Researcher: The target is a DUF6894 domain-containing protein from Hyphomicrobiales, possibly just one domain of it: MGIHYFHCTDGHSLVVDRRGRVARSKRQVEGVATLVAADLMRSAPPTVEWDGWVVSVQDRKGYLVEVVPFPAGRA

The starting binder is this nanobody: QVQLVETGGGLVQPGGSLKLSCAASGSISSFQYVGWYRQAPGKQRELVATMLSEDLILSEDSVKGRFTISRDNAKNTVYLQMNSLKPEDTAVYYCNAWKRSGGWTRYWGQGTQVTVSS

Backbone model:
């Protein structure tokens, strides 16, 4: 239970989440991560390749909690 | 259809080592991401390490430098080498994999117990 940060990365690029969102369960973490990824994909140029991108979910102290892959294709 | 089975757990003294294995019934080369999670009594399951590619591994800070994830596609197996074990590492360890097939499907093993105690 608490605030989580949903950073997006392919290992070379990093999109930092400075705001964070509260998540109270593993299912909520996965759901929010999917939404964060979809929002980034929607806001980016259509030429961006999202293969290999994941959401790296960290807790308030910066510990890695979960890794969630970006949605397949144009969601 | 696809099953993941962990082995290699057991009782070990602090400072000791264990190597966990996760055998897949299907080809592990078909999984995009493979990893290990653990769950201590009374705690939520937490990520230990995940391999995003041969060159990119993400791991939890408390295990960095002590635990190493690897995969052997020829043996159809994912490994977790655990060194310098501490009582805090006591947990059930779960193998995990993500497969992309139209969407993402997540697979879990049944778990193997690791106990670090004098």
């Amino acid at each position: 239970m608490g605030i989580h940060y949903f950073h997006c990365t392919d290992g070379h690029s990093l999109v930092v989440d400075r705001r964070g969102r509260v998540a109270r369960s593993k299912r909520q973490v996965e759901g929010v991560a999917t939404l964060v990824a979809a929002d980034l994909m929607r806001s980016a140029p259509p030429t961006v390749e999202w293969d290999g991108w994941v959401v790296s979910v960290q807790d308030r102290k910066g510990y890695l909690v979960e890794v969630v892959p970006f949605p397949a294709g144009r969601a | 259809q696809v099953q993941l089975v962990e082995t290699g757990g057991g009782l070990v003294q602090p400072g000791g080592s264990l190597k966990l294995s996760c055998a897949a019934s299907g080809s592990i080369s078909s999984f995009q991401y493979v990893g290990w999670y653990r769950q201590a009594p009374g705690k939520q399951r937490e990520l230990v390490a995940t391999m995003l590619s041969e060159d990119l591994i993400l791991s939890e800070d408390s295990v960095k430098g002590r635990f190493t994830i690897s995969r052997d596609n020829a043996k159809n197996t994912v490994y977790l080498q655990m060194n310098s074990l501490k009582p805090e590492d006591t947990a059930v360890y779960y193998c995990n994999a993500w497969k992309r097939s139209g969407g993402w499907t997540r697979y879990w093993g049944q778990g193997t117990q690791v106990t670090v105690s004098s």

How does it sit?

Modeller: All structures and binding outcomes here are computer predictions, not measurements. Numbering runs sequentially along each chain, without an antibody scheme.

The binder lies across the target's L64 to F70 stretch, which is mostly strand. In the framework, Y37 hydrogen-bonds to target E66, L47 rests against target L64 and E66, and the R45 backbone bonds to target K26. Y33 in CDR1 covers target V54 and P69. In CDR2, T50, L52 and L56 meet target V67, V54 and G11 respectively. In CDR3, W98 and W104 lie against target P69, while R100 forms a salt bridge to target D51, and R106 to target E30 and E66.

Researcher: Take that as the parent sequence. What does L58I in CDR2 do?

Modeller: L58 grazes target S56, L64 and V67. With isoleucine, predicted binding is weaker, and the variant has no reliable placement. Branching nearer the backbone may fit poorly here, though such light contacts explain little.

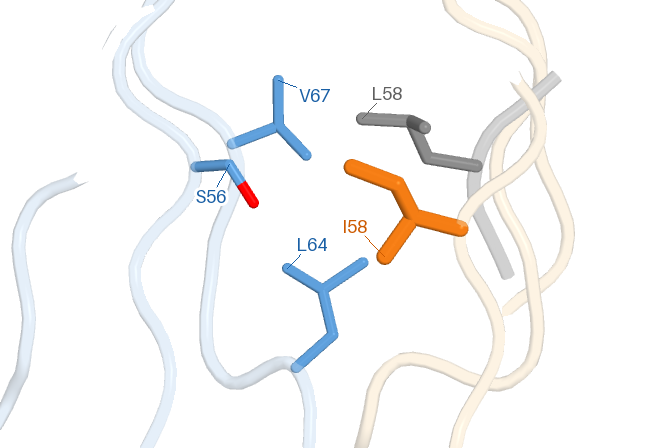
L58I near target S56, L64 and V67, with the old side chain gray, the new one orange and target residues blue. These views use one predicted model apiece and draw its polar contacts as dashes; only those that persist from model to model count as bonds in the text.

Researcher: And R106S, in CDR3?

Modeller: R106 pairs with target E30 and E66. The swap is predicted to be harmful, leaving the binding orientation uncertain. Serine is short and neutral, so the likely cost is the lost charge pairing with those glutamates.

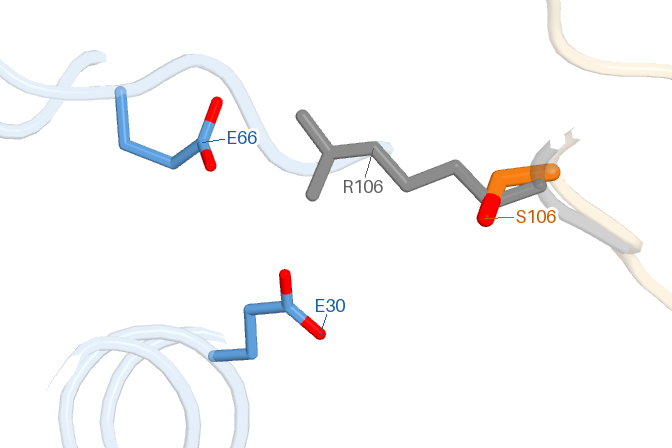
R106S laid onto the earlier design's pose, with target E30 and E66.

Researcher: What about T50K?

Modeller: T50 in CDR2 sits against target V67. This variant is a poorer predicted binder and finds no convincing pose. Lysine probably brings a charge to a nonpolar spot, where shedding its water is costly.

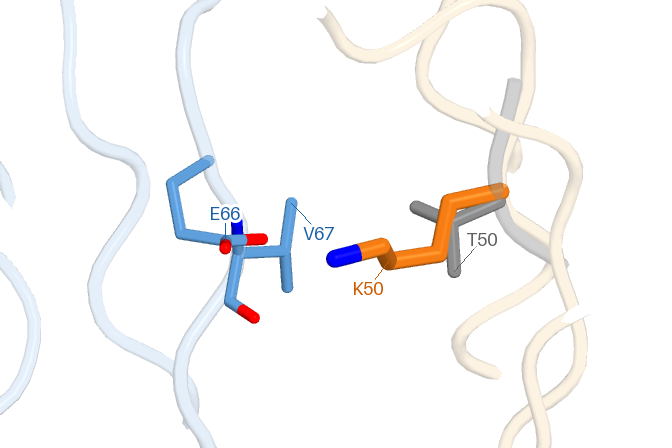
T50K laid onto the earlier design's pose, with target E66 and V67.

Researcher: How does W104K fare?

Modeller: W104 in CDR3 leans on target P69 and hydrogen-bonds to the backbone of target F70. The variant is predicted to bind more weakly, with no dependable pose. Losing the ring against proline could matter, as could adding a charge there.

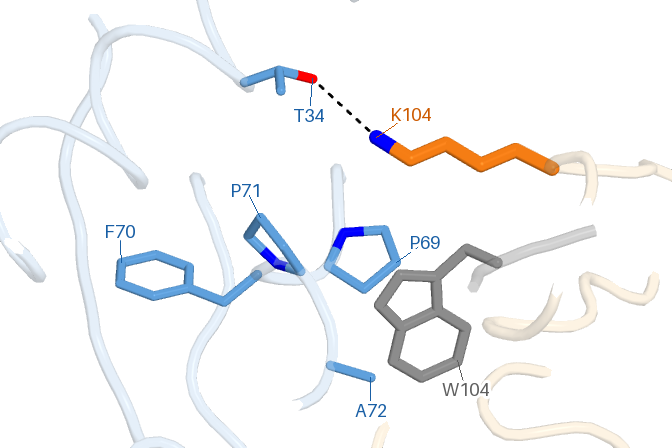
W104K with target T34, P69, F70, P71 and A72.

Researcher: Suppose L52I and W104S go in together.

Modeller: L52 in CDR2 touches target V54, and W104 again starts against target P69 and F70. The pair is predicted to be harmless, with no clear gain, so the parent sequence stays. I52 still meets V54, while S104 has no lasting contact. Binder L56 picks up target D10, and binder R100 loses target A72. The tryptophan therefore looks dispensable here. Perhaps lysine itself was the earlier problem, or I52 compensates.

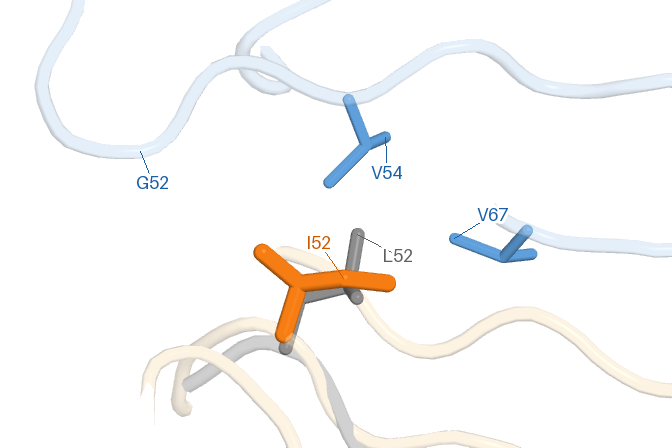
L52I with target G52, V54 and V67.

Researcher: What happens with L52N and R106L?

Modeller: These replace the leucine against target V54 and the arginine bridging target E30 and E66. Predicted binding is weaker, and the complex cannot be placed with confidence. Asparagine is polar for a valine partner, and leucine cannot pair with acids. Either could be responsible, though the second fits the R106S result.

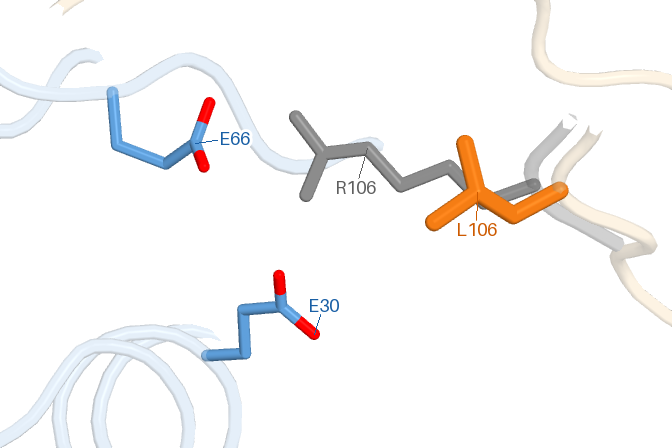
R106L laid onto the earlier design's pose, with target E30 and E66.

Researcher: And S59G, in CDR2?

Modeller: S59 only brushes target L64. The swap is predicted to be helpful, and this variant becomes the parent sequence. G59 is just as peripheral, but binder Y37 gains a hydrogen bond to the target's V67 backbone, and binder L56 reaches target H12. Glycine may let this particular loop settle differently, so any benefit looks indirect.

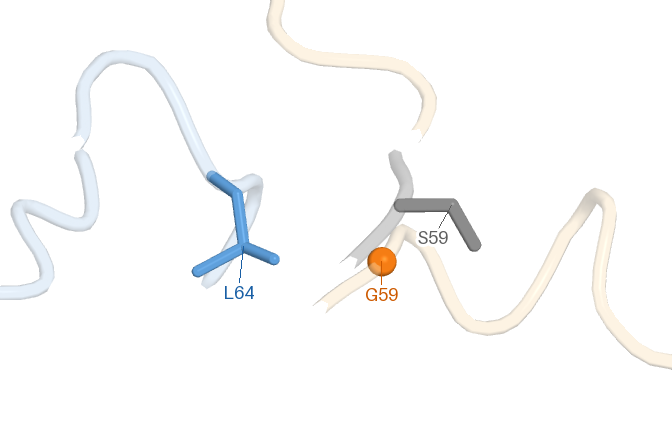
S59G with target L64.

Researcher: What does Q32K do in CDR1?

Modeller: Q32 makes no consistent contact with the target. Predicted binding is essentially unchanged, and the swap is not kept. K32 also stays clear, which probably explains why its charge matters little.

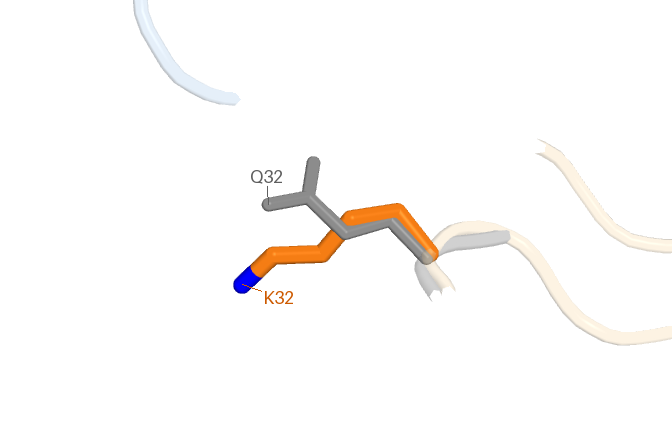
Q32K, with no target residue close enough to draw.

Researcher: How does L58I behave with G59 beside it?

Modeller: In this parent sequence, L58 rests against target L64. The variant is predicted to bind far more weakly and has no trustworthy pose. With these neighbours, leucine's shape may support a contact that isoleucine cannot reproduce.

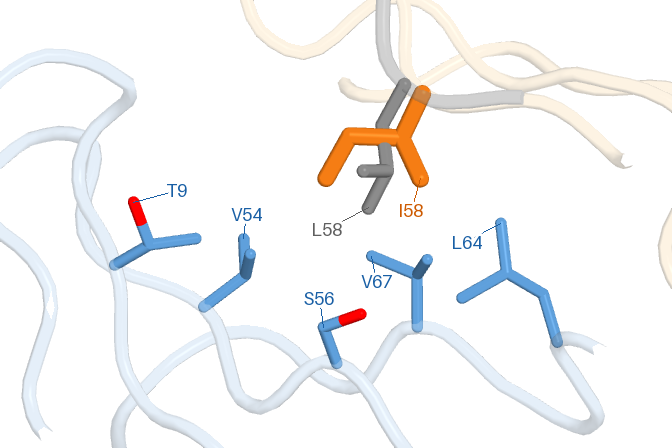
L58I with target T9, V54, S56, L64 and V67.

Researcher: What about L56A?

Modeller: L56 in CDR2 presses against target G11 and H12. The alanine variant is a better predicted binder and takes over as the parent sequence. A56 only skims target D10 and G11, so added contact is not the explanation. A small side chain may simply sit more comfortably beside this polar target loop.

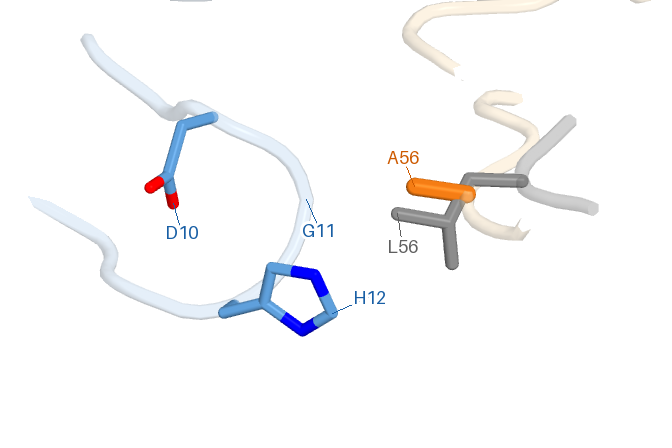
L56A with target D10, G11 and H12.

Researcher: Now G59S with K99R?

Modeller: G59 lightly touches target L64, and K99 in CDR3 has no stable partner. Predicted binding is stronger, and both swaps carry forward. S59 still just grazes L64 and R99 stays off the target, but binder R106 gains a hydrogen bond to the target's V67 backbone. CDR3 may have shifted, though neither swap can be credited alone. Evidently glycine at 59 is not required.

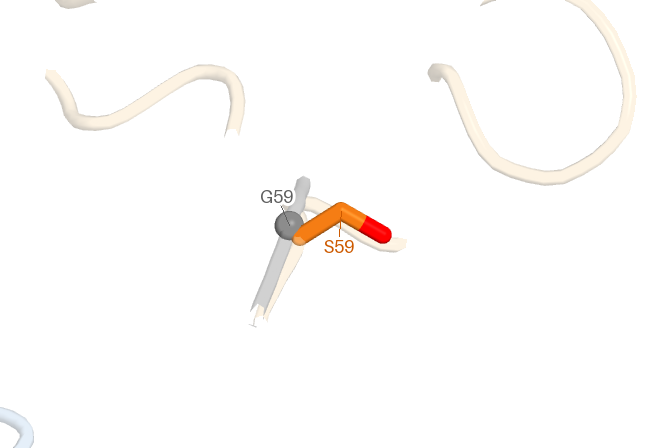
G59S, with no target residue close enough to draw.

Researcher: And S101T?

Modeller: S101 in CDR3 has no persistent target contact. The swap is predicted to be harmless but no improvement, so the parent sequence stands. T101 finds no partner either, and its extra methyl presumably has nothing to engage.

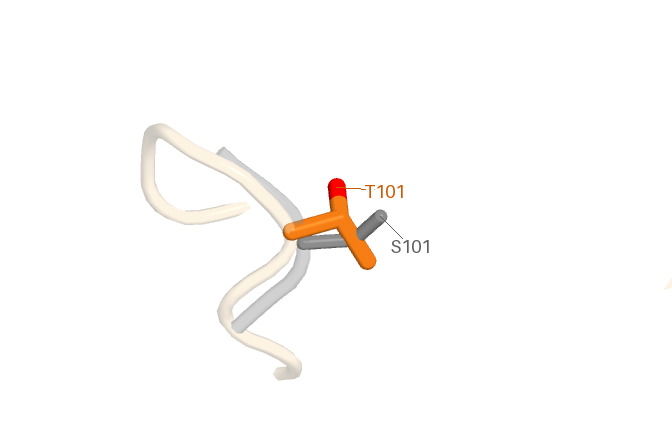
S101T, with no target residue close enough to draw.

Researcher: What comes of W98M?

Modeller: W98 in CDR3 lies against target P69. Predicted binding stays about the same, and tryptophan is retained. M98 keeps the P69 contact, and binder A56 now meets target H12. A sizeable nonpolar side chain seems sufficient here, even without a ring.

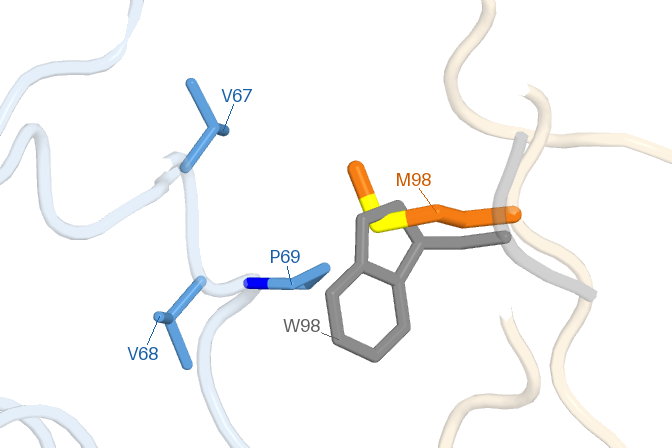
W98M with target V67, V68 and P69.

Researcher: How do Y33A and D55M fare together?

Modeller: Y33 covers target G52, V54 and P69, while D55 in CDR2 just reaches target H12. The pair is predicted to be very harmful, and no credible pose emerges. Removing tyrosine's broad surface is the likelier cause, but D55M, which also removes a charge, may contribute.

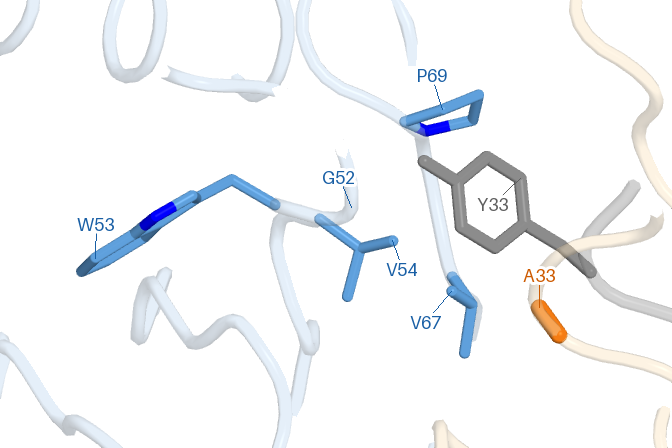
Y33A with target G52, W53, V54, V67 and P69.

Researcher: And Y33K with W98N?

Modeller: Both original rings touch target P69, with Y33 also spanning target G52 and V54. This is a much poorer predicted binder, and its placement is uncertain. Charged and polar side chains probably make poor cover for that nonpolar patch, although their separate effects are unknown.

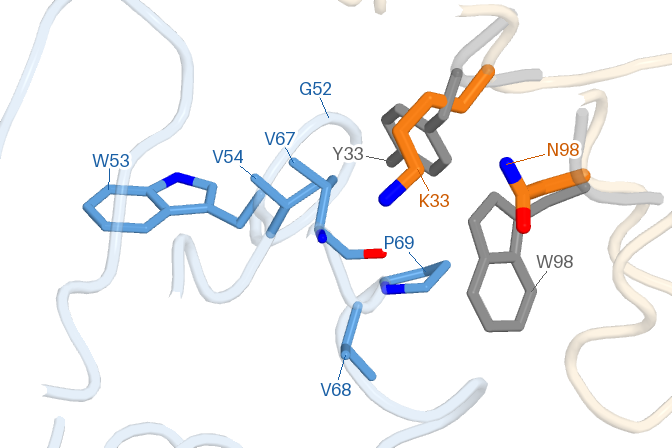
Y33K and W98N laid onto the earlier design's pose, with target G52, W53, V54, V67, V68 and P69.

Researcher: What about T50Y with L58I?

Modeller: T50 contacts target V67, and L58 contacts target L64. The variant is predicted to bind more tightly and becomes the parent sequence. Y50 lies against V67, while I58 lightly touches target T9, V54, S56, L64 and V67. Binder R45 gains a salt bridge to target E66.

Tyrosine can offer valine a broad nonpolar face without lysine's charge. Since L58I alone lowered predicted binding twice, Y50 may offset it or reshape the space around it. That is an inference, because T50Y never appears alone and the background now also includes A56 and R99.

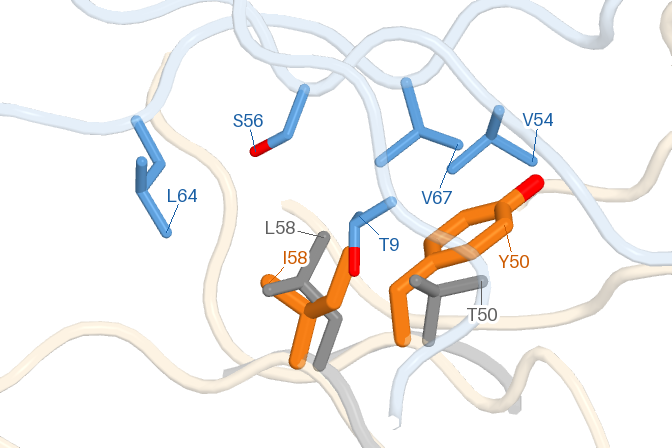
T50Y and L58I with target T9, V54, S56, L64 and V67.

Researcher: And L52V with S59G?

Modeller: L52 now touches target D10 and V54, and S59 brushes target L64. Predicted binding is far weaker, so both swaps are dropped. V52 keeps V54 but no longer reaches D10, G59 still skims L64, and binder E60 gains contact with L64. Valine may be too short, or glycine may loosen a loop that now holds Y50 and I58. These modest contact changes don't account for so large a drop.

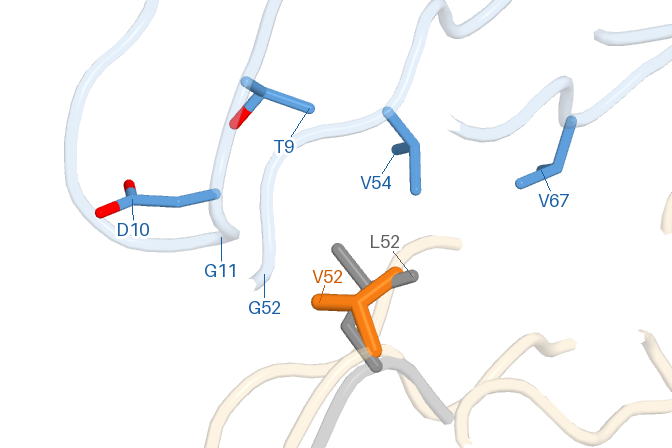
L52V with target T9, D10, G11, G52, V54 and V67.

Researcher: Which design comes out best overall?

Modeller: The one carrying T50Y, L56A, L58I and K99R, with position 59 back at serine. It is a far better predicted binder than the start, and its interface is modelled with confidence.

Its sequence is: QVQLVETGGGLVQPGGSLKLSCAASGSISSFQYVGWYRQAPGKQRELVAYMLSEDAIISEDSVKGRFTISRDNAKNTVYLQMNSLKPEDTAVYYCNAWRRSGGWTRYWGQGTQVTVSS

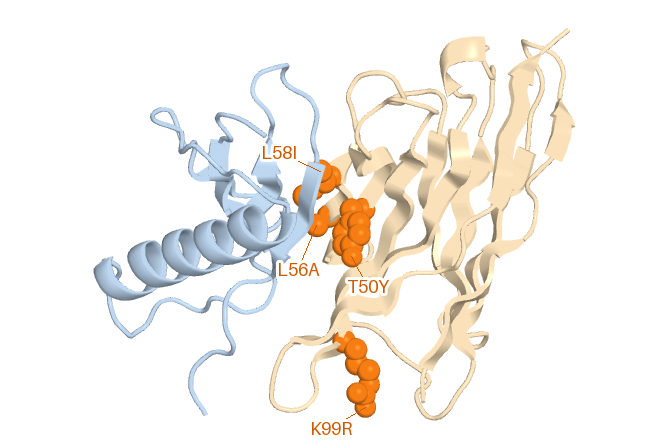
The whole final complex, with the target pale blue, the binder pale orange and side chains that differ from the start as orange spheres.

Researcher: So what does this target want from a binder?

Modeller: The predictions favor nonpolar cover over the target's V54, V67 and P69. On the binder, that means tyrosine at 33, tyrosine at 50 alongside I58, leucine or possibly isoleucine at 52, and tryptophan or methionine at 98. They also favor R106 facing target E30 and E66, and alanine over leucine at 56, beside the target's D10 to H12 loop.

The framework contributes too, though no swap tests it. Binder Y37 and R45 engage target E66, and L47 and E60 hydrogen-bond to the target's L64 backbone. Binder Y37, W98 and R106 all bond to the target's V67 backbone.

Binder positions 32 and 101 appear tolerant, while 58 and 59 seem to depend on their neighbours. The predictions argue against lysine at 50 or 104, replacing R106 with serine or leucine, and L58I without Y50. With less certainty, since those swaps came in pairs, they also argue against shortening 52 or putting small or polar side chains in place of Y33 and W98.